Nanobody mutations at the surface of a DUF1488 family protein

The nanobody covers a mostly helical surface on a DUF1488 family protein from Alcaligenaceae. On one side, a helix and its adjoining loop present a tyrosine among charged side chains. On the other, helices offer a proline, several leucines and a lysine.

Target sequence: MGVDESVKYQISPARIIFSFHTAENQKVIAQVSLYALERLVGRELRNADMCLEAYVLHKEAIHSVVLDRRGTSDSELITVTLPDVLKIKLTANEASLDAS

Starting nanobody: QVQLVESGGGLVQAGGSLRLSCAASGRTGRIPVMAWFRQAPGKEREFVAAVDEDGNTSYADSVKGRFTISRDNAKNTVFLQMNSLKPEDTAVYYCAAVVLKDPYSPSLGDDYWGQGTQVTVSS

The predicted pose of the binder on its target:
């Protein structure tokens, strides 16, 4: 199981590239942008280790966005971006747009 | 400071269309994302749509296929084209933006909200 999961930090453009298996055991490869990760954790992420930790902490939510967007097509590389984070309210537990 | 000013709201019959606009002014720097939220009386504010500076979008399920968000990066303006309007779309619509005042400094930016514009859809 763990052999097929991978996580890589990319510098330019800054993002995490990752893979996982669906409940149907299909391998999915996707990305999440730096801004999306930062919004999920509510703080700046200044190095690769911080980005990897943020990914691990929010992995389930990030995978859920990928699965929702992939829907009926599995041929497109999906990047989880800041609009996706705003939609699913992942920041509601850590930070909020509604307060100010 | 940054100010967001919405316009384009009003009264429309069900099935009609409206186009909302929101312009950001002041010390805007870089604006990674602009979004629309709405709040009906007695209800919590809910997400409607968002668009980032690269054109990536996200929509609430209740508006997908009927609403289109877009932005003009040069004018720091976001738009919401609302088609096939329903009475349940009646709400105050709020513009929101995440603003990075120094585009070269790593930061989360600050969240800004407009005053809101009323949209009323009659049956």
């Amino acid at each position: 199981m763990g052999v097929d999961e991978s996580v890589k930090y990319q510098i330019s453009p800054a993002r995490i590239i990752f893979s996982f298996h669906t409940a149907e055991n299909q391998k999915v490869i996707a990305q999440v942008s730096l801004y999306a990760l930062e919004r999920l954790v509510g703080r700046e992420l200044r190095n690769a280790d911080m980005c990897l930790e943020a990914y691990v902490l929010h992995k389930e939510a990030i995978h859920s966005v990928v699965l929702d967007r992939r829907g009926t097509s599995d041929s497109e590389l999906i990047t989880v971006t800041l609009p996706d984070v705003l939609k699913i309210k992942l920041t509601a537990n850590e930070a909020s747009l509604d307060a100010s | 400071q940054v100010q967001l000013v919405e316009s384009g709201g009003g009264l429309v019959q069900a099935g009609g269309s409206l186009r909302l606009s929101c312009a950001a002014s002041g010390r805007t720097g870089r604006i990674p994302v602009m979004a629309w939220f709405r709040q009906a009386p007695g209800k919590e504010r809910e997400f409607v749509a968002a668009v980032d500076e690269d054109g990536n979008t996200s929509y609430a399920d209740s508006v997908k296929g009927r609403f289109t968000i877009s932005r003009d990066n040069a004018k720091n303006t976001v738009f919401l084209q609302m088609n096939s309007l329903k009475p349940e779309d009646t709400a105050v619509y709020y513009c929101a933006a995440v603003v990075l005042k120094d585009p070269y400094s790593p930061s989360l930016g600050d969240d800004y909200w407009g005053q809101g514009t009323q949209v009323t859809v009659s049956s």

Numbering runs sequentially along each chain, without an antibody scheme. All structures and shifts in binding here are computed, not measured. Each step mutates the reference, the best design up to that point.

Step 1 is V33->R/D52->S/D111->N. Binder V33 rests on target L82 and L86, D52 on target P83, and D111 pairs with target R39 while touching L97. Were the binder to take these on, the predicted result would be a large loss of binding, so they are dropped. No reliable pose emerges. A charge among leucines or the removal of a salt bridge could be responsible, but the mutations cannot be separated.

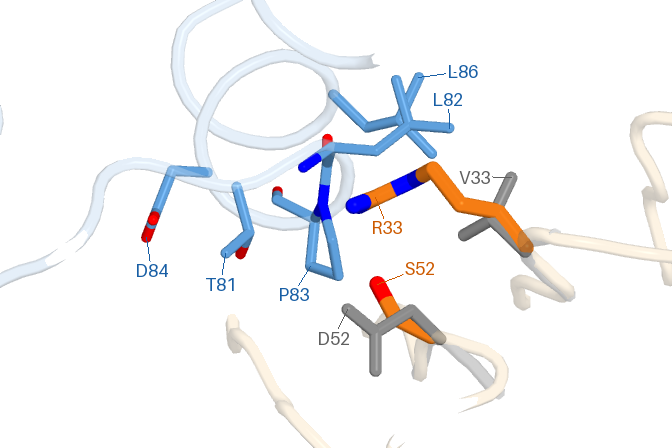
V33->R and D52->S near target L82, P83 and L86, with old side chains gray, new ones orange and target residues blue. These views use one predicted model apiece and draw its polar contacts as dashes; the text goes by what most predictions agree on, which may be fewer bonds.

Step 2 is K101->P, at a CDR3 position with no lasting target contact. Once it is introduced, the modelled interaction strengthens, and this variant becomes the reference. The proline makes no lasting contact either, but binder F37 gains target L90, while binder V98 and the L108 backbone engage target R39. Proline restricts the backbone and may favor a loop shape that fits.

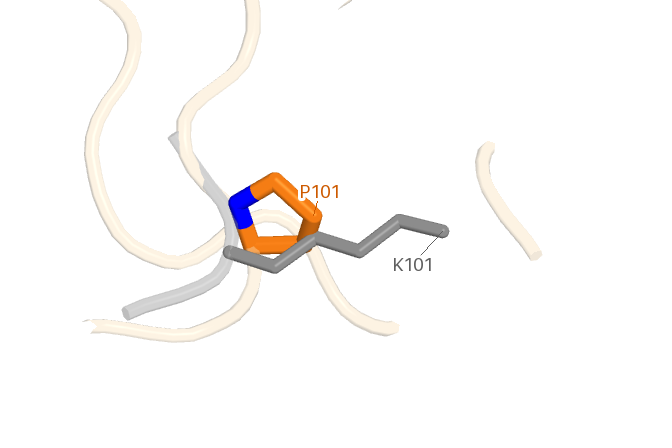
K101->P, with no target residue near enough to draw.

Step 3 is P32->N/N56->L/S58->L. Binder P32 lies against target Y35, N56 grazes target T81 and P83, and S58 sits on target P83 and D84. Predicted affinity is badly compromised, and the reference stands. The binder cannot be placed with confidence. Leucine may be too large at 58, or asparagine too polar at 32.

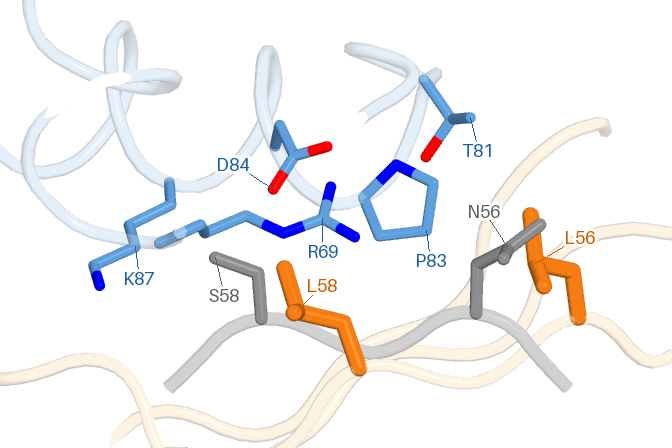
S58->L and N56->L near target T81, P83, D84 and K87.

Step 4 is P32->I/V33->A/S58->A. Binder P32 touches target Y35, V33 target L82, P83 and L86, and S58 target P83 and D84. Adopting these would be expected to improve binding, and all three are carried forward. I32 spans target Y35 and L82, A33 keeps L82, and A58 keeps P83. Binder V98 trades target R39 for L82, binder L100 gains target Y35, and binder L108 loses its backbone hydrogen bonds to target Y35 and R39. The alanines may let the surfaces settle together while isoleucine extends the nonpolar contact, though no single mutation can take the credit.

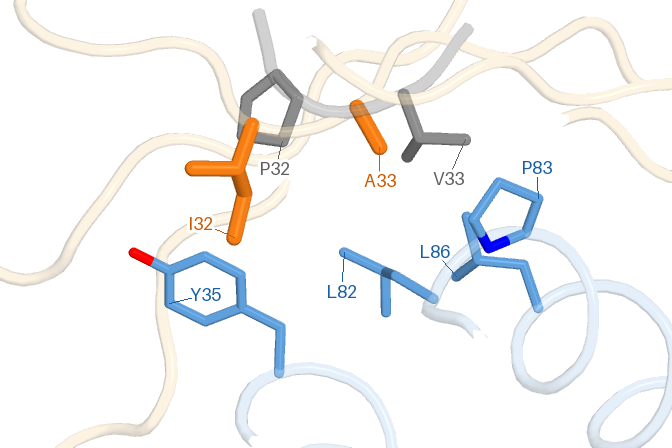
V33->A and P32->I near target Y35, L82, P83 and L86.

Step 5 is L100->K/P103->R/P106->G. Binder L100 leans on target Y35, and neither proline holds a contact. With these in place, the computed interaction strengthens, and the set joins the reference. K100 keeps target Y35 and forms a salt bridge with target E38, G106 hydrogen-bonds through its backbone to target E44, and R103 has no steady partner. Binder R30, V98 and Y104 gain target Y35, L86 and E44 respectively, while binder F47 loses target L90. Lysine offers both a nonpolar stem and a charged tip, and glycine frees a backbone NH that proline lacks. Either could contribute.

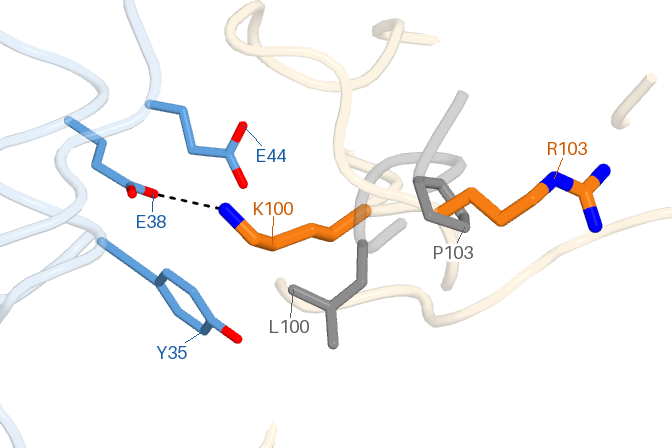
L100->K and P103->R with target Y35, E38 and E44.

Step 6 is A50->L/T57->S/L108->I. Binder A50 sits on target P83, T57 skims target P83 and D84, and L108 nestles among target E38, R39 and G42 through E44. Modelled affinity is severely compromised, and the set is discarded. There is no dependable pose to inspect. Crowding of the target proline by L50 is plausible, but this step does not isolate it.

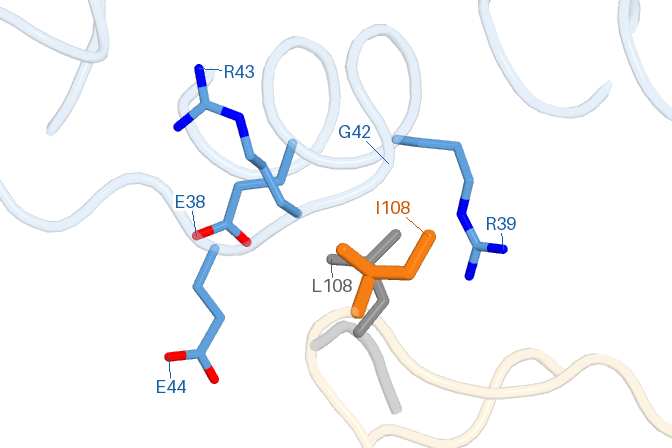
L108->I among target E38, R39, G42, R43 and E44.

Step 7 is S105->Y/G106->E/L108->R. Binder S105 brushes target E44, G106 hydrogen-bonds to it, and L108 lies where the target helix meets its loop. Making these mutations would leave predicted binding about the same, so the reference stays. Y105 finds no steady partner, and E106 and R108 make only glancing contact. Binder P101 replaces Y104 against target E44. The contacts do not explain why so much can be lost so cheaply.

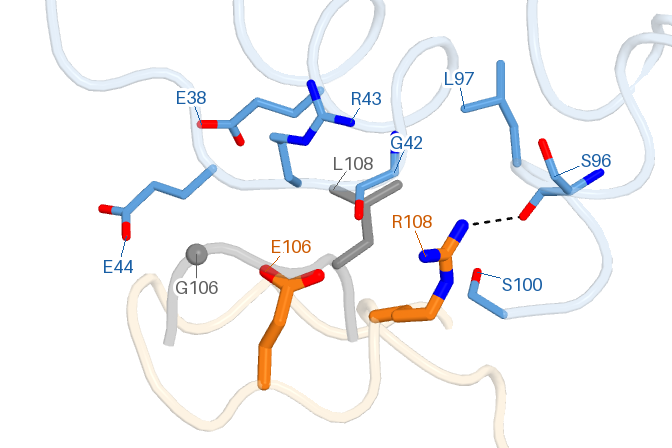
L108->R and G106->E near target G42, R43, E44 and L97.

Step 8 is V51->A/N56->E/D111->W. Binder V51 grazes target P83, N56 rests on target T81, and D111 pairs with target R39. Once they are introduced, the predicted interaction weakens sharply, and none is kept. A51 and E56 retain the old contacts, while W111 lies on target L86 and A95 with no salt bridge. The links from binder R30, K100 and Y104 to target Y35, E38 and E44 respectively also go. Losing the charge at 111 may loosen that whole side.

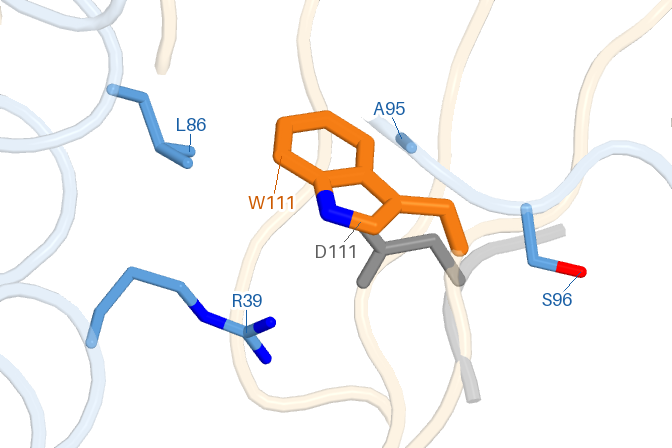
D111->W near target R39, L86 and A95.

Step 9 is R30->K/V51->A/Y104->W. Binder R30 hydrogen-bonds to target Y35, V51 just reaches target P83, and Y104 lies on target E44. Expected affinity is essentially unaltered, as is the reference. K30 loses the hydrogen bond, A51 stays marginal, and W104 covers target E44 and R46. These positions seem tolerant, unless the effects cancel, which makes V51->A an unlikely cause of the loss in step 8.

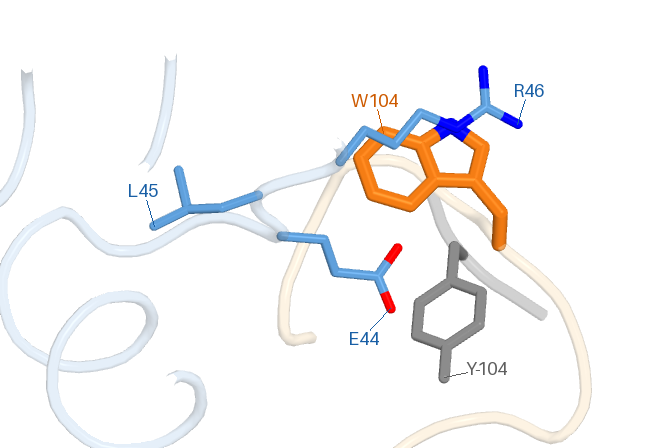
Y104->W beside target E44, L45 and R46.

Step 10 is A50->Y alone, replacing a methyl group that meets target P83. Were the binder to carry it, the computed result would be a large loss of binding, so alanine stays. No trustworthy pose is found. Together with the leucine in step 6, this suggests there is room for only a small side chain.

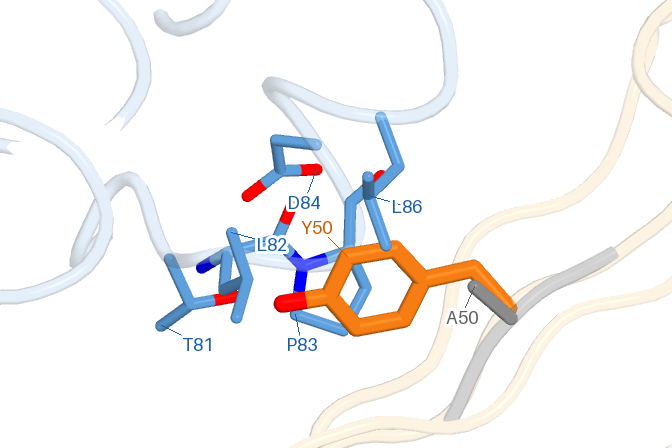
A50->Y near target L82, P83 and D84.

Step 11 is I32->M/A33->Y/E53->I. Binder I32 contacts target Y35 and L82, A33 meets that same leucine, and E53 brushes the tyrosine. With these introduced, the modelled interaction weakens greatly, and the reference holds. The pose is uncertain. Bulk at 33 is a reasonable suspect, as with arginine in step 1, although neither was tried alone.

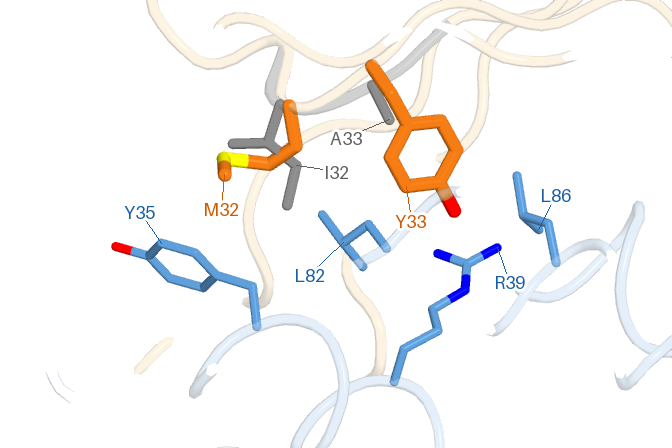
A33->Y and I32->M near target Y35, R39, L82 and L86.

Step 12 is T57->F, at a residue that only skims target P83 and D84. Predicted affinity is about unaltered, and the mutation is not adopted. F57 remains just as peripheral, which probably explains why its ring is tolerated. Binder R30 and K100 lose their hold on target Y35, and K100 its bridge to target E38, at little apparent cost.

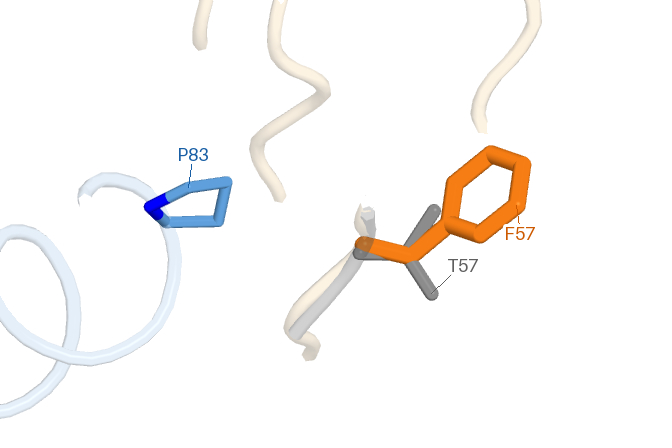
T57->F beside target P83.

Step 13 is D111->G, at the aspartate that pairs with target R39. Taking it on would bring a large predicted loss of binding, so aspartate is retained. The binder adopts a different pose, with the G111 backbone hydrogen-bonded to target N93. The salt bridge probably helps set the binder's orientation, which also fits the losses with asparagine and tryptophan here.

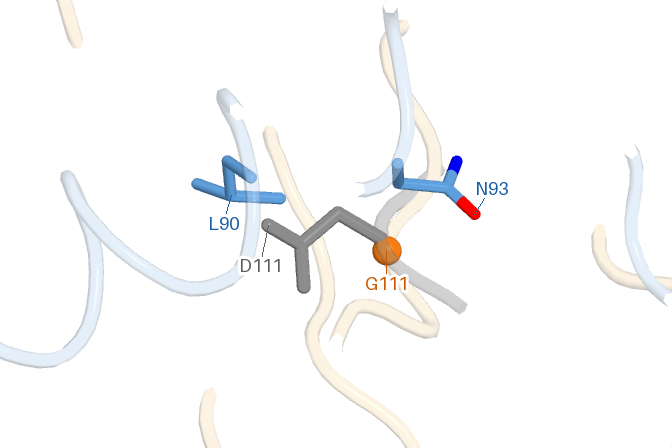
D111->G with target L90 and N93.

Step 14 is R30->S/Y104->L/S107->L. Binder R30 hydrogen-bonds to target Y35, while Y104 rests on target E44 and S107 grazes it. After these mutations, the computed interaction persists much as before, and the reference stays. S30 loses contact and both leucines touch only lightly. Binder K100 releases target Y35 and E38, and binder G106 loses part of its bonding to target E44. New contacts from binder P101 to target E44 and from the binder R103 backbone to target R46 may compensate.

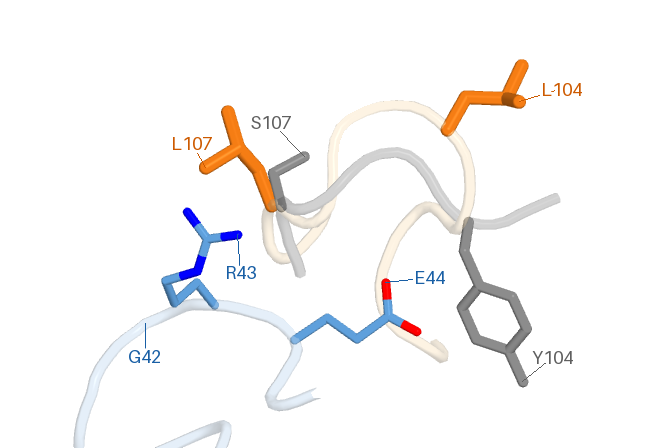
Y104->L and S107->L near target G42, R43 and E44.

Step 15 is V98->F, at a valine lying against target L82 and L86. Modelled affinity is roughly unaltered, so valine remains. F98 contacts target R39 and L86. Binder P101 and R103 gain contacts, while the R30 hydrogen bond, K100 salt bridge and Y104 packing disappear. The site seems to accept either hydrophobic residue through adjustments nearby.

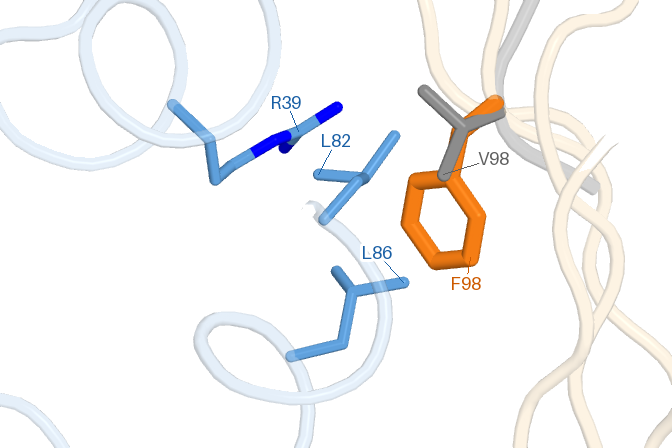
V98->F near target R39, L82 and L86.

Step 16 is A58->Y, where alanine sits against target P83 and K87. Were tyrosine placed here, a steep loss of binding would be expected, and it is not kept. No convincing pose results. The space probably fits alanine or serine but excludes larger residues, including the leucine of step 3.

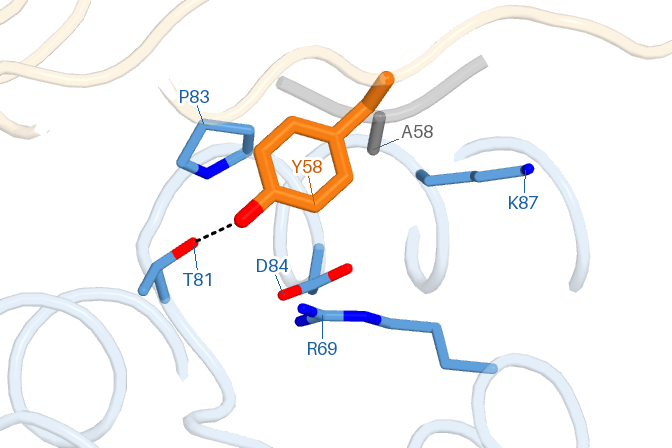
A58->Y near target P83, D84 and K87.

Step 17 is D52->V, at an aspartate resting on target P83. Once it is introduced, the predicted interaction weakens drastically, and the reference stands. The binder has no reliable placement, and the old contact alone does not explain why. Since serine also appeared in a losing set, aspartate's shape or charge may support the local CDR2 structure.

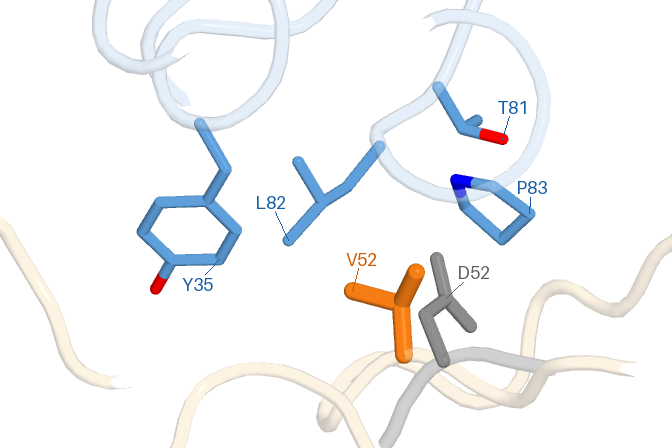
D52->V near target Y35, T81, L82 and P83.

The best design overall comes from step 5 and is predicted to bind far better than the start. It carries P32->I/V33->A/S58->A/L100->K/K101->P/P103->R/P106->G, and its interface is modelled with confidence.

Final nanobody: QVQLVESGGGLVQAGGSLRLSCAASGRTGRIIAMAWFRQAPGKEREFVAAVDEDGNTAYADSVKGRFTISRDNAKNTVFLQMNSLKPEDTAVYYCAAVVKPDRYSGSLGDDYWGQGTQVTVSS

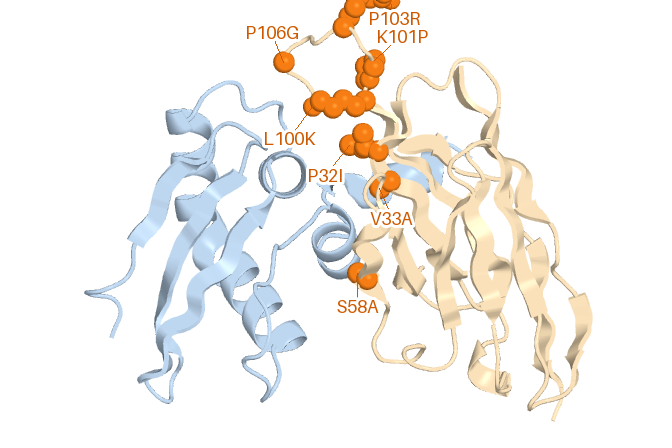
The final complex, with the target pale blue, the binder pale orange and side chains that differ from the start as orange spheres.

The predictions favor a binder that fits closely around target L82, P83 and L86, with small side chains at binder 33, 50 and 58, aspartate at 52, and hydrophobic residues at 32 and 98. They also favor aspartate at binder 111, opposite target R39. Framework F47 and D61 contact target K87 in the model, but were never varied.

In CDR3, proline at 101 is favored on its own evidence, whereas K100, R103 and G106 are supported only as a group. Binder 30, 57 and 104 through 108 appear more forgiving. What the predictions argue against most clearly is adding bulk at 50 or 58, probably also at 33, and giving up the aspartate at either 52 or 111.